# Designing a minibinder for an Ancylomarina hemerythrin-like protein

The target is a hemerythrin-like domain-containing protein from Ancylomarina.

Target sequence: MEFSYQAPEKKVETIETYKSWDLDKLMAYIEKQYHQKIKTDINELIPPIDKVVRVHGESHPHLPAVRNLFLQLVAELNEHIKKEETIFNLIDDIKVDDNILNFELSSLAGNHLAFESVFENISELTNQFTAPEGACRTYKLVYDLLRTFNEKLNHYRELEHDVLFEKIKK

Starting binder: SNKNDKYAPAYRISFEVLSKEGVVIRTQIDLAIEGYGDPMDREQLAEHLTEQMTKIYKEPMTVRVFSATLIHERKLK

This is the structural model for those sequences.
Amino acid sequence: MEFSYQAPEKKVETIETYKSWDLDKLMAYIEKQYHQKIKTDINELIPPIDKVVRVHGESHPHLPAVRNLFLQLVAELNEHIKKEETIFNLIDDIKVDDNILNFELSSLAGNHLAFESVFENISELTNQFTAPEGACRTYKLVYDLLRTFNEKLNHYRELEHDVLFEKIKK
Amino acid sequence: SNKNDKYAPAYRISFEVLSKEGVVIRTQIDLAIEGYGDPMDREQLAEHLTEQMTKIYKEPMTVRVFSATLIHERKLK
Repeated sequence: MEFSYQAPEKKVETIETYKSWDLDKLMAYIEKQYHQKIKTDINELIPPIDKVVRVHGESHPHLPAVRNLFLQLVAELNEHIKKEETIFNLIDDIKVDDNILNFELSSLAGNHLAFESVFENISELTNQFTAPEGACRTYKLVYDLLRTFNEKLNHYRELEHDVLFEKIKK
Repeated sequence: SNKNDKYAPAYRISFEVLSKEGVVIRTQIDLAIEGYGDPMDREQLAEHLTEQMTKIYKEPMTVRVFSATLIHERKLK
């Protein structure tokens, strides 16, 4: 029996669509489509990153630096997601003081700008995610996964900054 | 500076919050925070955070910043 992969439909949820959702729906969407998938993507990235550093790190000394930046990002993403899910749990059940909430939102927004800064450094070190001529399959895979992960983080930042935080602000 | 453009700076800040009695009631290490307008120096960040903490604790606070680094600056549209 054959099965076939169907390419995802090219329907992209627009900012207007996200803005039309109530907050509970948007928060559940973010948990499923971003928080859970980011954790999965991280787990899939670490082994091949470790491999390219082990195999190529001596002749390509920028690769250990890329790994260190990625691990820094992972730690900061985990803390961001933990804080954000805590806020998600509190918003509907307990009235949160407006000044506390706005301060925490500024920190969540600051995190996204920090993630962007880390990936700017990774992009520079990798020559905009361009593997060298003749690079092996794992080397090319790591660069493709990093580029795709960065694109996901950019969409995550946009969704949160332009929609979620605006819905939460008091 | 003298530019007409607006920016969204982000800082990594370590600071203490002190009560009016001078007691340290909160310590934050390496917290990322988005700001507004032109990048702020350490004294301006301390003033900004003092205002925010005073609102949060609902009494006069003093914030002492002992490290602050601009980590990102993005032009607003």

All structures here, and all judgments of whether a swap helps or harms binding, are computed rather than measured.

## The second strand and the helix

How does the starting binder respond to F15L/E34W? The pair is predicted to weaken binding greatly. Binder F15 only grazes target F103, while E34 pairs its backbone with target S106 and rests against A109 and L113. The variant has no reliable placement, perhaps because tryptophan crowds that close approach.

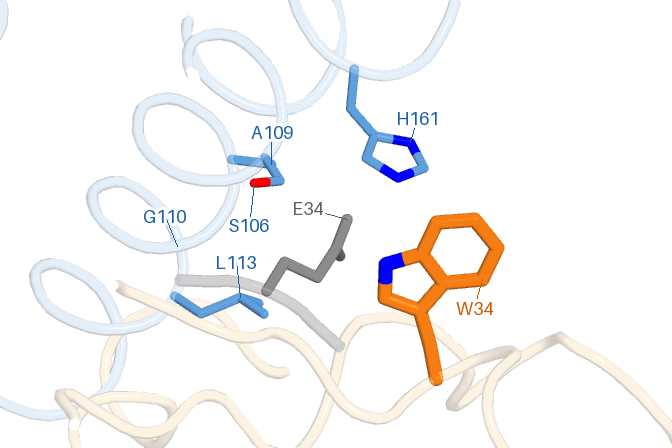
E34W is overlaid on the earlier pose near target S106, A109 and L113, with the old side chain gray, the new one orange and target residues blue. Each close-up shows one of several predicted models, with close polar atoms joined by dashes; only those that persist from model to model count as bonds in the text.

What does L49F/I56L do in the binder's helix? It comes out far behind the start in the prediction. Binder I56 originally nestles against target N99, I100 and F103, and L49 brushes F103. The variant docks differently, with F49 on target I100 and L56 on L90 and E104. Both swaps stay hydrophobic, which suggests that shape matters too.

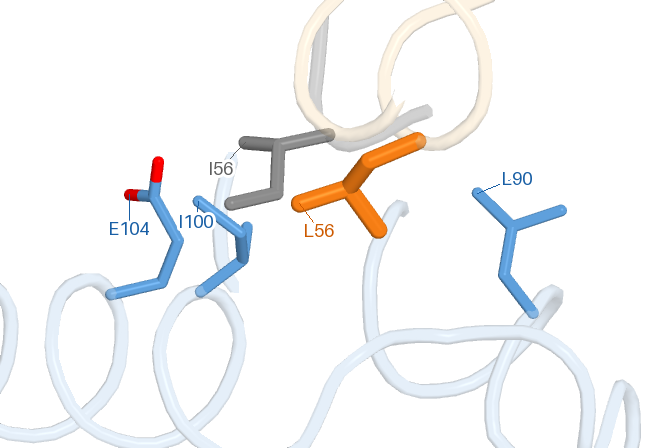
I56L appears with target L90, I100 and E104, the old binder superimposed on the new pose.

How does A10V/F15Q/I56K fare? Predicted binding falls sharply, and no dependable pose emerges. Binder A10 had lain against target L113, and F15 and I56 by F103. Burying a charged lysine beside target I100 and F103 is probably costly, though the other swaps may contribute.

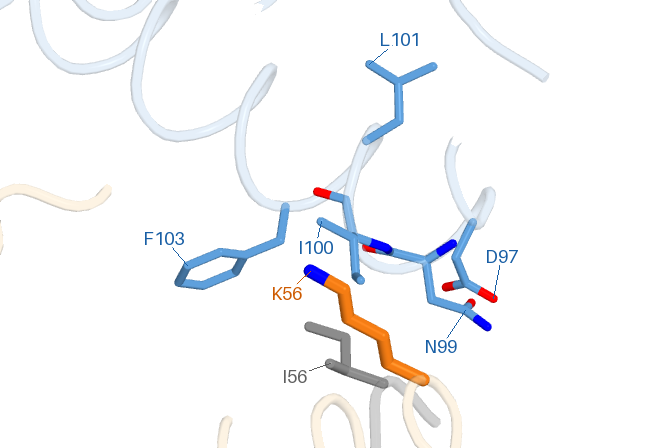
I56K is overlaid on the earlier pose beside target N99, I100 and F103.

What follows from A32Y/K55T/I56D? The variant trails far behind in the prediction, its placement uncertain. Binder A32 had fitted against target G110 and N111 with a backbone hydrogen bond to S107, and K55 had leaned on N99. Tyrosine may overfill alanine's space, and aspartate is a poor chemical match for isoleucine's largely hydrophobic patch.

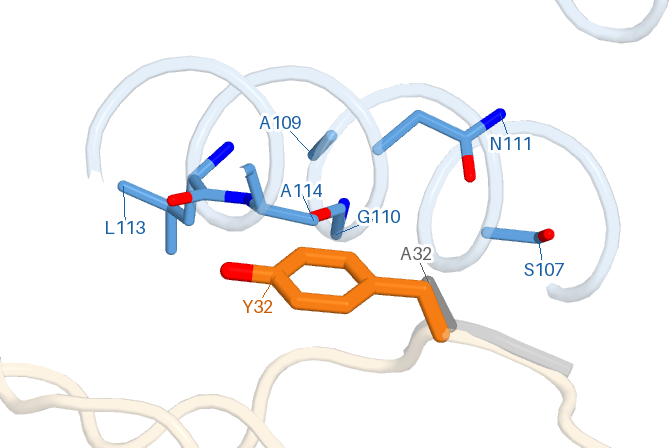
A32Y is set on the earlier pose near target S107, G110 and N111.

Does K55R/K58S change anything? It is predicted to weaken binding severely, leaving no convincing complex. Arginine keeps the charge of binder K55, beside target N99, but serine cannot reproduce the salt bridge from binder K58 to target D97. That loss is a plausible cause, although it is not tested alone.

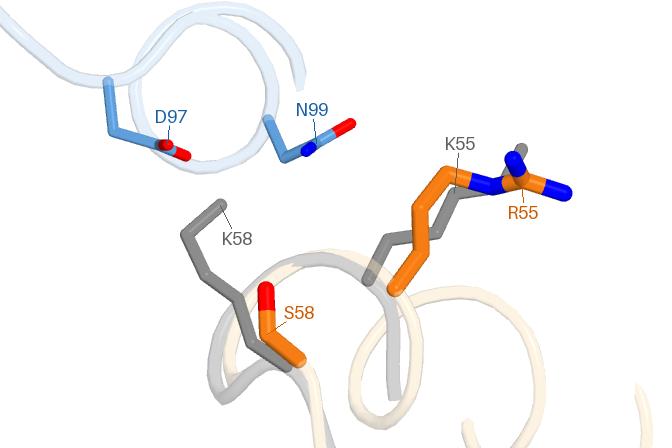
K55R and K58S are overlaid on the earlier pose with target D97 and N99.

## The outer strands and the charged rim

Where does Q52R/I71V/R74P land? It lands far behind in the prediction, without a settled pose. Binder Q52 had skimmed target F103, I71 had met A114 and S117, and R74 had lain on L113 while forming a salt bridge with E116. Proline removes that charge and may distort the third strand.

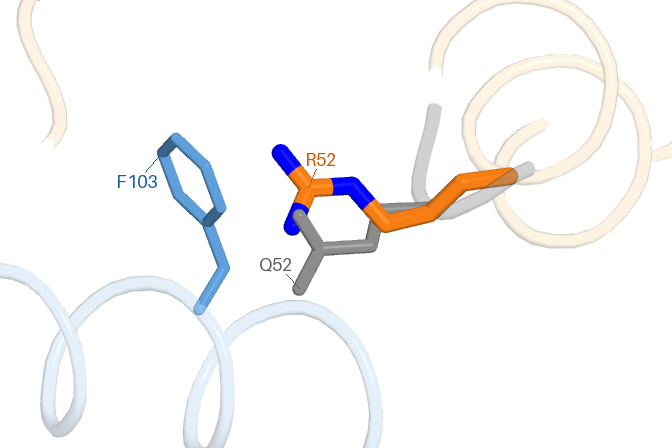
Q52R is placed on the earlier pose next to target F103.

What is the effect of A8L/I71T? Modelled binding is much weaker, and the binder cannot be placed reliably. Its A8 had hardly reached target L113, while I71 had covered A114 and hydrogen-bonded through its backbone to S117. Threonine offers less hydrophobic surface and leucine needs more room, so either could be responsible.

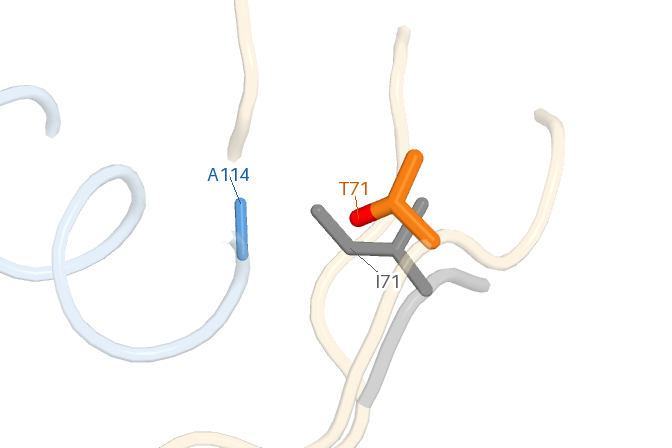
I71T is shown on the earlier pose with target A114.

How does I33S/I56T/R74Y compare with the running best? It comes out far behind in the prediction, with no credible docking. Binder I33 and I56 had both pressed on target F103, and smaller polar residues probably cover that ring poorly. Tyrosine also gives up the charge that paired with target E116.

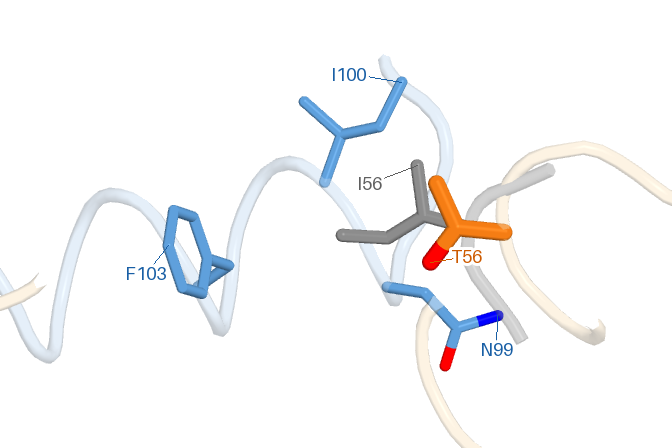
I56T is overlaid on the earlier pose among target N99, I100 and F103.

What happens with A8V/R12A/K58R? Predicted binding drops steeply. Binder V8 grazes target L113 as alanine did, and R58 keeps the salt bridge to D97. The clearest difference is the loss of the bridge from binder R12 to target E76, making R12A the likeliest cause, though an unproven one.

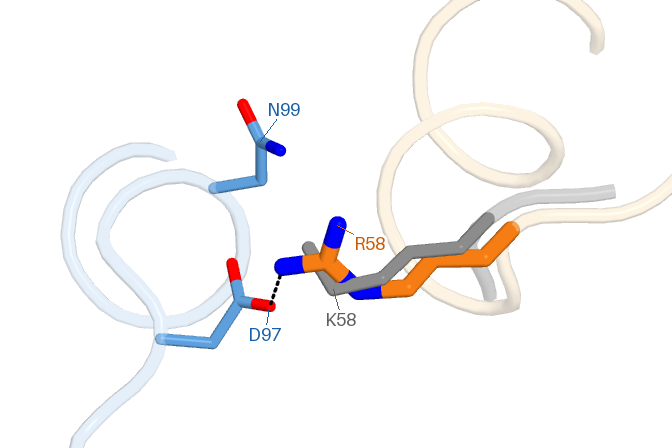
K58R is shown with target D97 and N99.

How does the binder's third strand take I71W/R74A? The pair is predicted to weaken binding greatly, and the pose becomes uncertain. Tryptophan may be too large for isoleucine's spot on target A114, while alanine lacks the reach and charge that arginine brought to target L113 and E116.

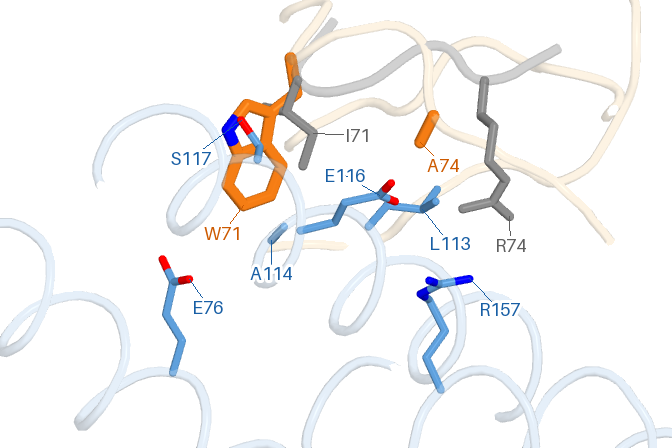
I71W and R74A appear near target L113, A114, E116 and S117.

What does H48Y/H72K bring? It is predicted to strengthen binding, and both swaps are carried forward in the new running best. Binder position 48 has no stable target contact before or after. Binder H72 had touched target L113, E116 and S117, hydrogen-bonding to E116. K72 still lies along L113 and E116 but forms salt bridges with E116 and E120. A long, positive side chain plausibly suits this acidic patch, although an indirect contribution from H48Y remains possible.

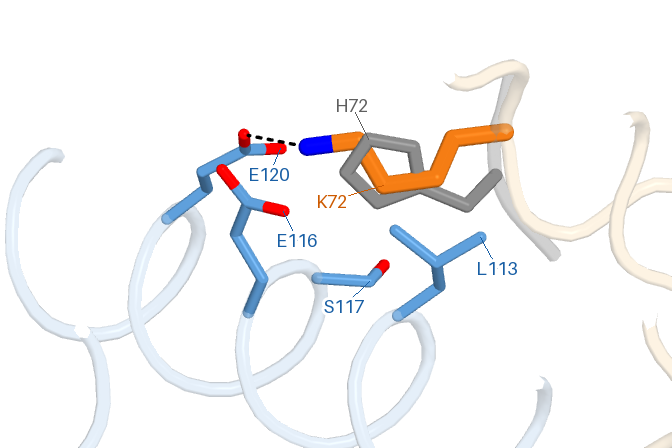
H72K is shown with target L113, E116, S117 and E120.

## The sheet edge and its surroundings

On this new background, how does A10N/A32P/I56V perform? It falls far behind in the prediction and finds no clear pose. Asparagine puts a polar group beside target L113, and valine trims the side chain facing I100 and F103. Proline, which lacks a backbone NH, may disrupt the binder strand where it meets target S107.

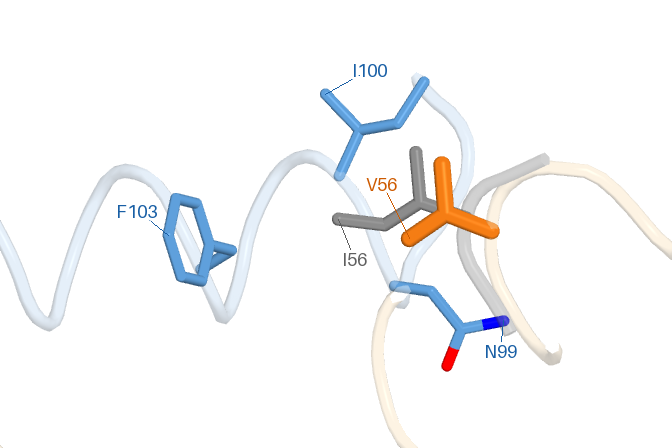
I56V is laid onto the earlier pose by target N99, I100 and F103.

What comes of A10L/I33R? Computed binding weakens drastically, with no trustworthy placement. Leucine may not fit where binder A10 meets target L113, and arginine introduces charge where I33 had given the starting design a hydrophobic contact with F103.

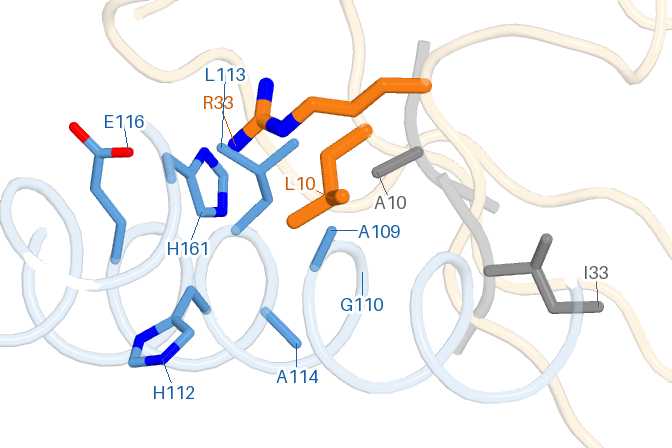
A10L and I33R are overlaid on the earlier pose near target A109, G110 and L113.

Where does A32S/E34M/R74F stand? The prediction puts it far behind, its docking unresolved. In the running best, binder A32 sits against target G110 and N111, E34 pairs with the S106 backbone, and R74 touches L113 and hydrogen-bonds to H161. Phenylalanine's side chain cannot make such a bond, but its effect cannot be separated from those of the other swaps.

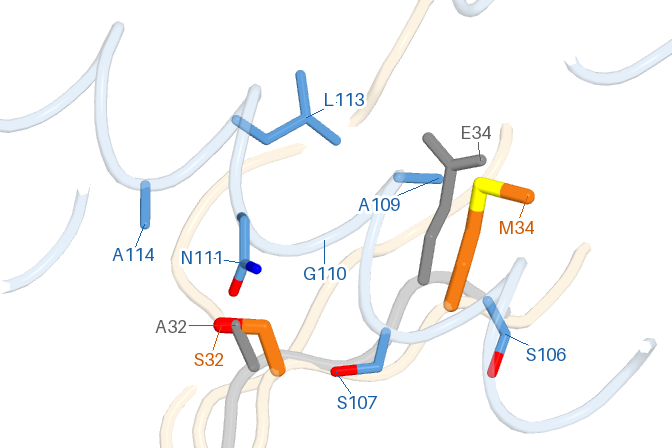
A32S and E34M are set on the earlier pose along target S106, S107, A109 and G110.

Does E34S/E59M matter? It is predicted to weaken binding by a wide margin. Yet binder S34 keeps the backbone pairing with target S106 and the contact with A109, and position 59 has no lasting contact in either form. Elsewhere, binder Q52 settles onto target F103 and R74 loses its hydrogen bond to H161. These modest changes do not explain so large a drop.

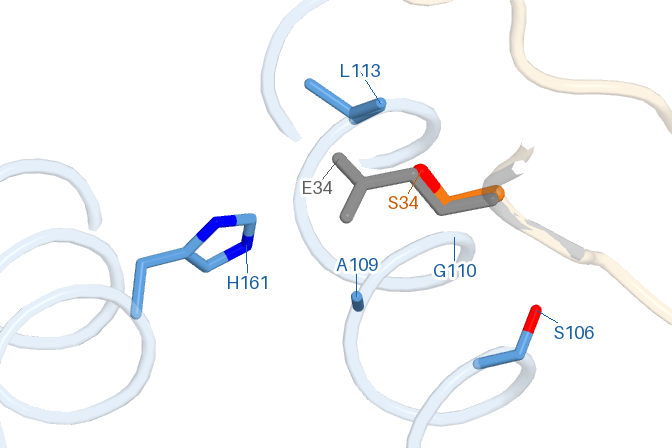
E34S appears with target S106, A109 and H161.

How does Q52L/K72L turn out? It comes out far behind in the prediction. Binder L52 gains contact with target I100 and F103, but L72 loses hold of the target, giving up the salt bridges to E116 and E120. The pose shifts, and binder A32 leaves target S107, G110 and N111. The added hydrophobic contact apparently cannot offset these losses.

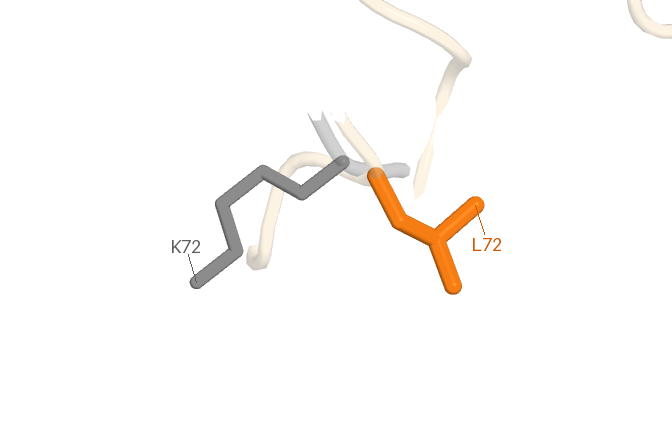
K72L is shown with the old binder laid onto the new pose and no target residue near enough to draw.

What does P9F/D41N/R42Q do? It comes out ahead in the prediction and becomes the running best, with all three swaps kept. None of these binder positions steadily touches the target before or after, yet the second strand slides along it. Binder D30 takes over from A32 at target S107 and G110, A32 moves to S106, and I29 reaches F103. Removing proline from the first strand may let the sheet rearrange, but no variant isolates that swap.

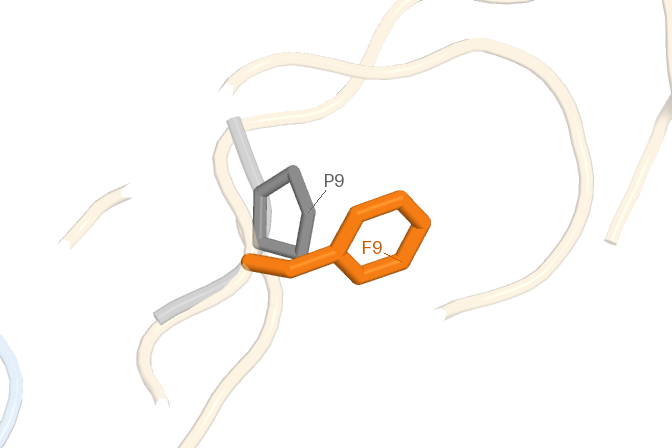
P9F is shown with no target residue close enough to draw.

What results from L31N/L49R? The pair is predicted to weaken binding and is not kept. Binder L31 had rested on target F103, S106 and S107. N31 instead hydrogen-bonds to target E76 and N111 and takes over binder D30's contacts with S107 and G110. Binder I33 now pairs with target S106, and I29 leaves F103, while R49 touches that ring as leucine did. The new polar bonds seem not to repay the lost hydrophobic cover.

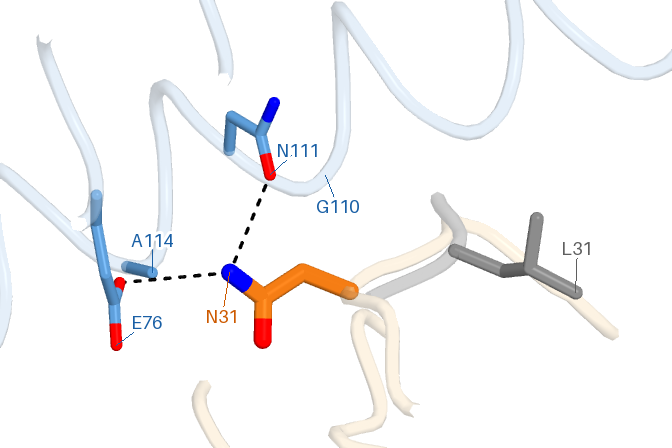
L31N appears with target E76, G110 and N111, the old binder superimposed on the new pose.

## The whole interface

The best design overall carries P9F/D41N/R42Q/H48Y/H72K. It comes out far ahead of the start in the prediction, with a confidently modelled interface.

Final binder: SNKNDKYAFAYRISFEVLSKEGVVIRTQIDLAIEGYGDPMNQEQLAEYLTEQMTKIYKEPMTVRVFSATLIKERKLK

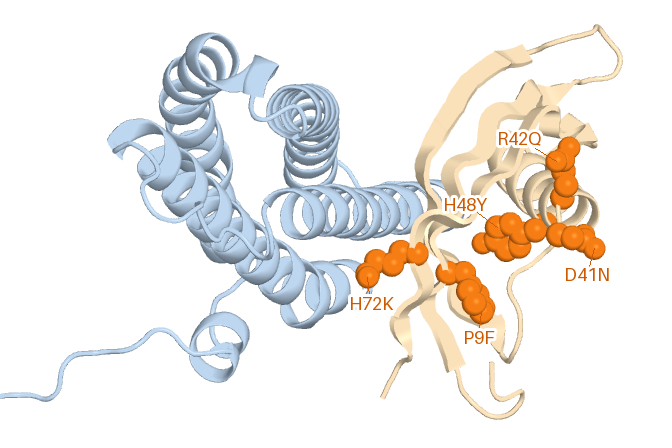
The final complex has the target in pale blue and the binder in pale orange, with side chains that differ from the start as orange spheres.

The predictions favor hydrophobic cover for target F103, supplied by binder I29, L31, L49, M53 and I56. Isoleucine looks safest at position 56, which also meets target N99 and I100: every variant replacing it falls far behind, though always alongside other swaps.

They also favor a strand that lies close enough for backbone hydrogen bonds, from binder D30 to target S107 and from binder A32 to target S106. Nearby, the binder's small A10 fits against target L113, and its branched, hydrophobic I71 covers target A114.

Around the rim, the preferred side chains are long and positive. Binder R12 pairs with target E76, K58 with D97, K72 with E120 and R74 with E116.

The predictions argue against removing those charges, placing polar or charged groups on target F103, and adding bulk or proline where the strands meet the target. They also suggest that swaps outside the contact surface can help, possibly by changing how the binder's sheet lines up with the target.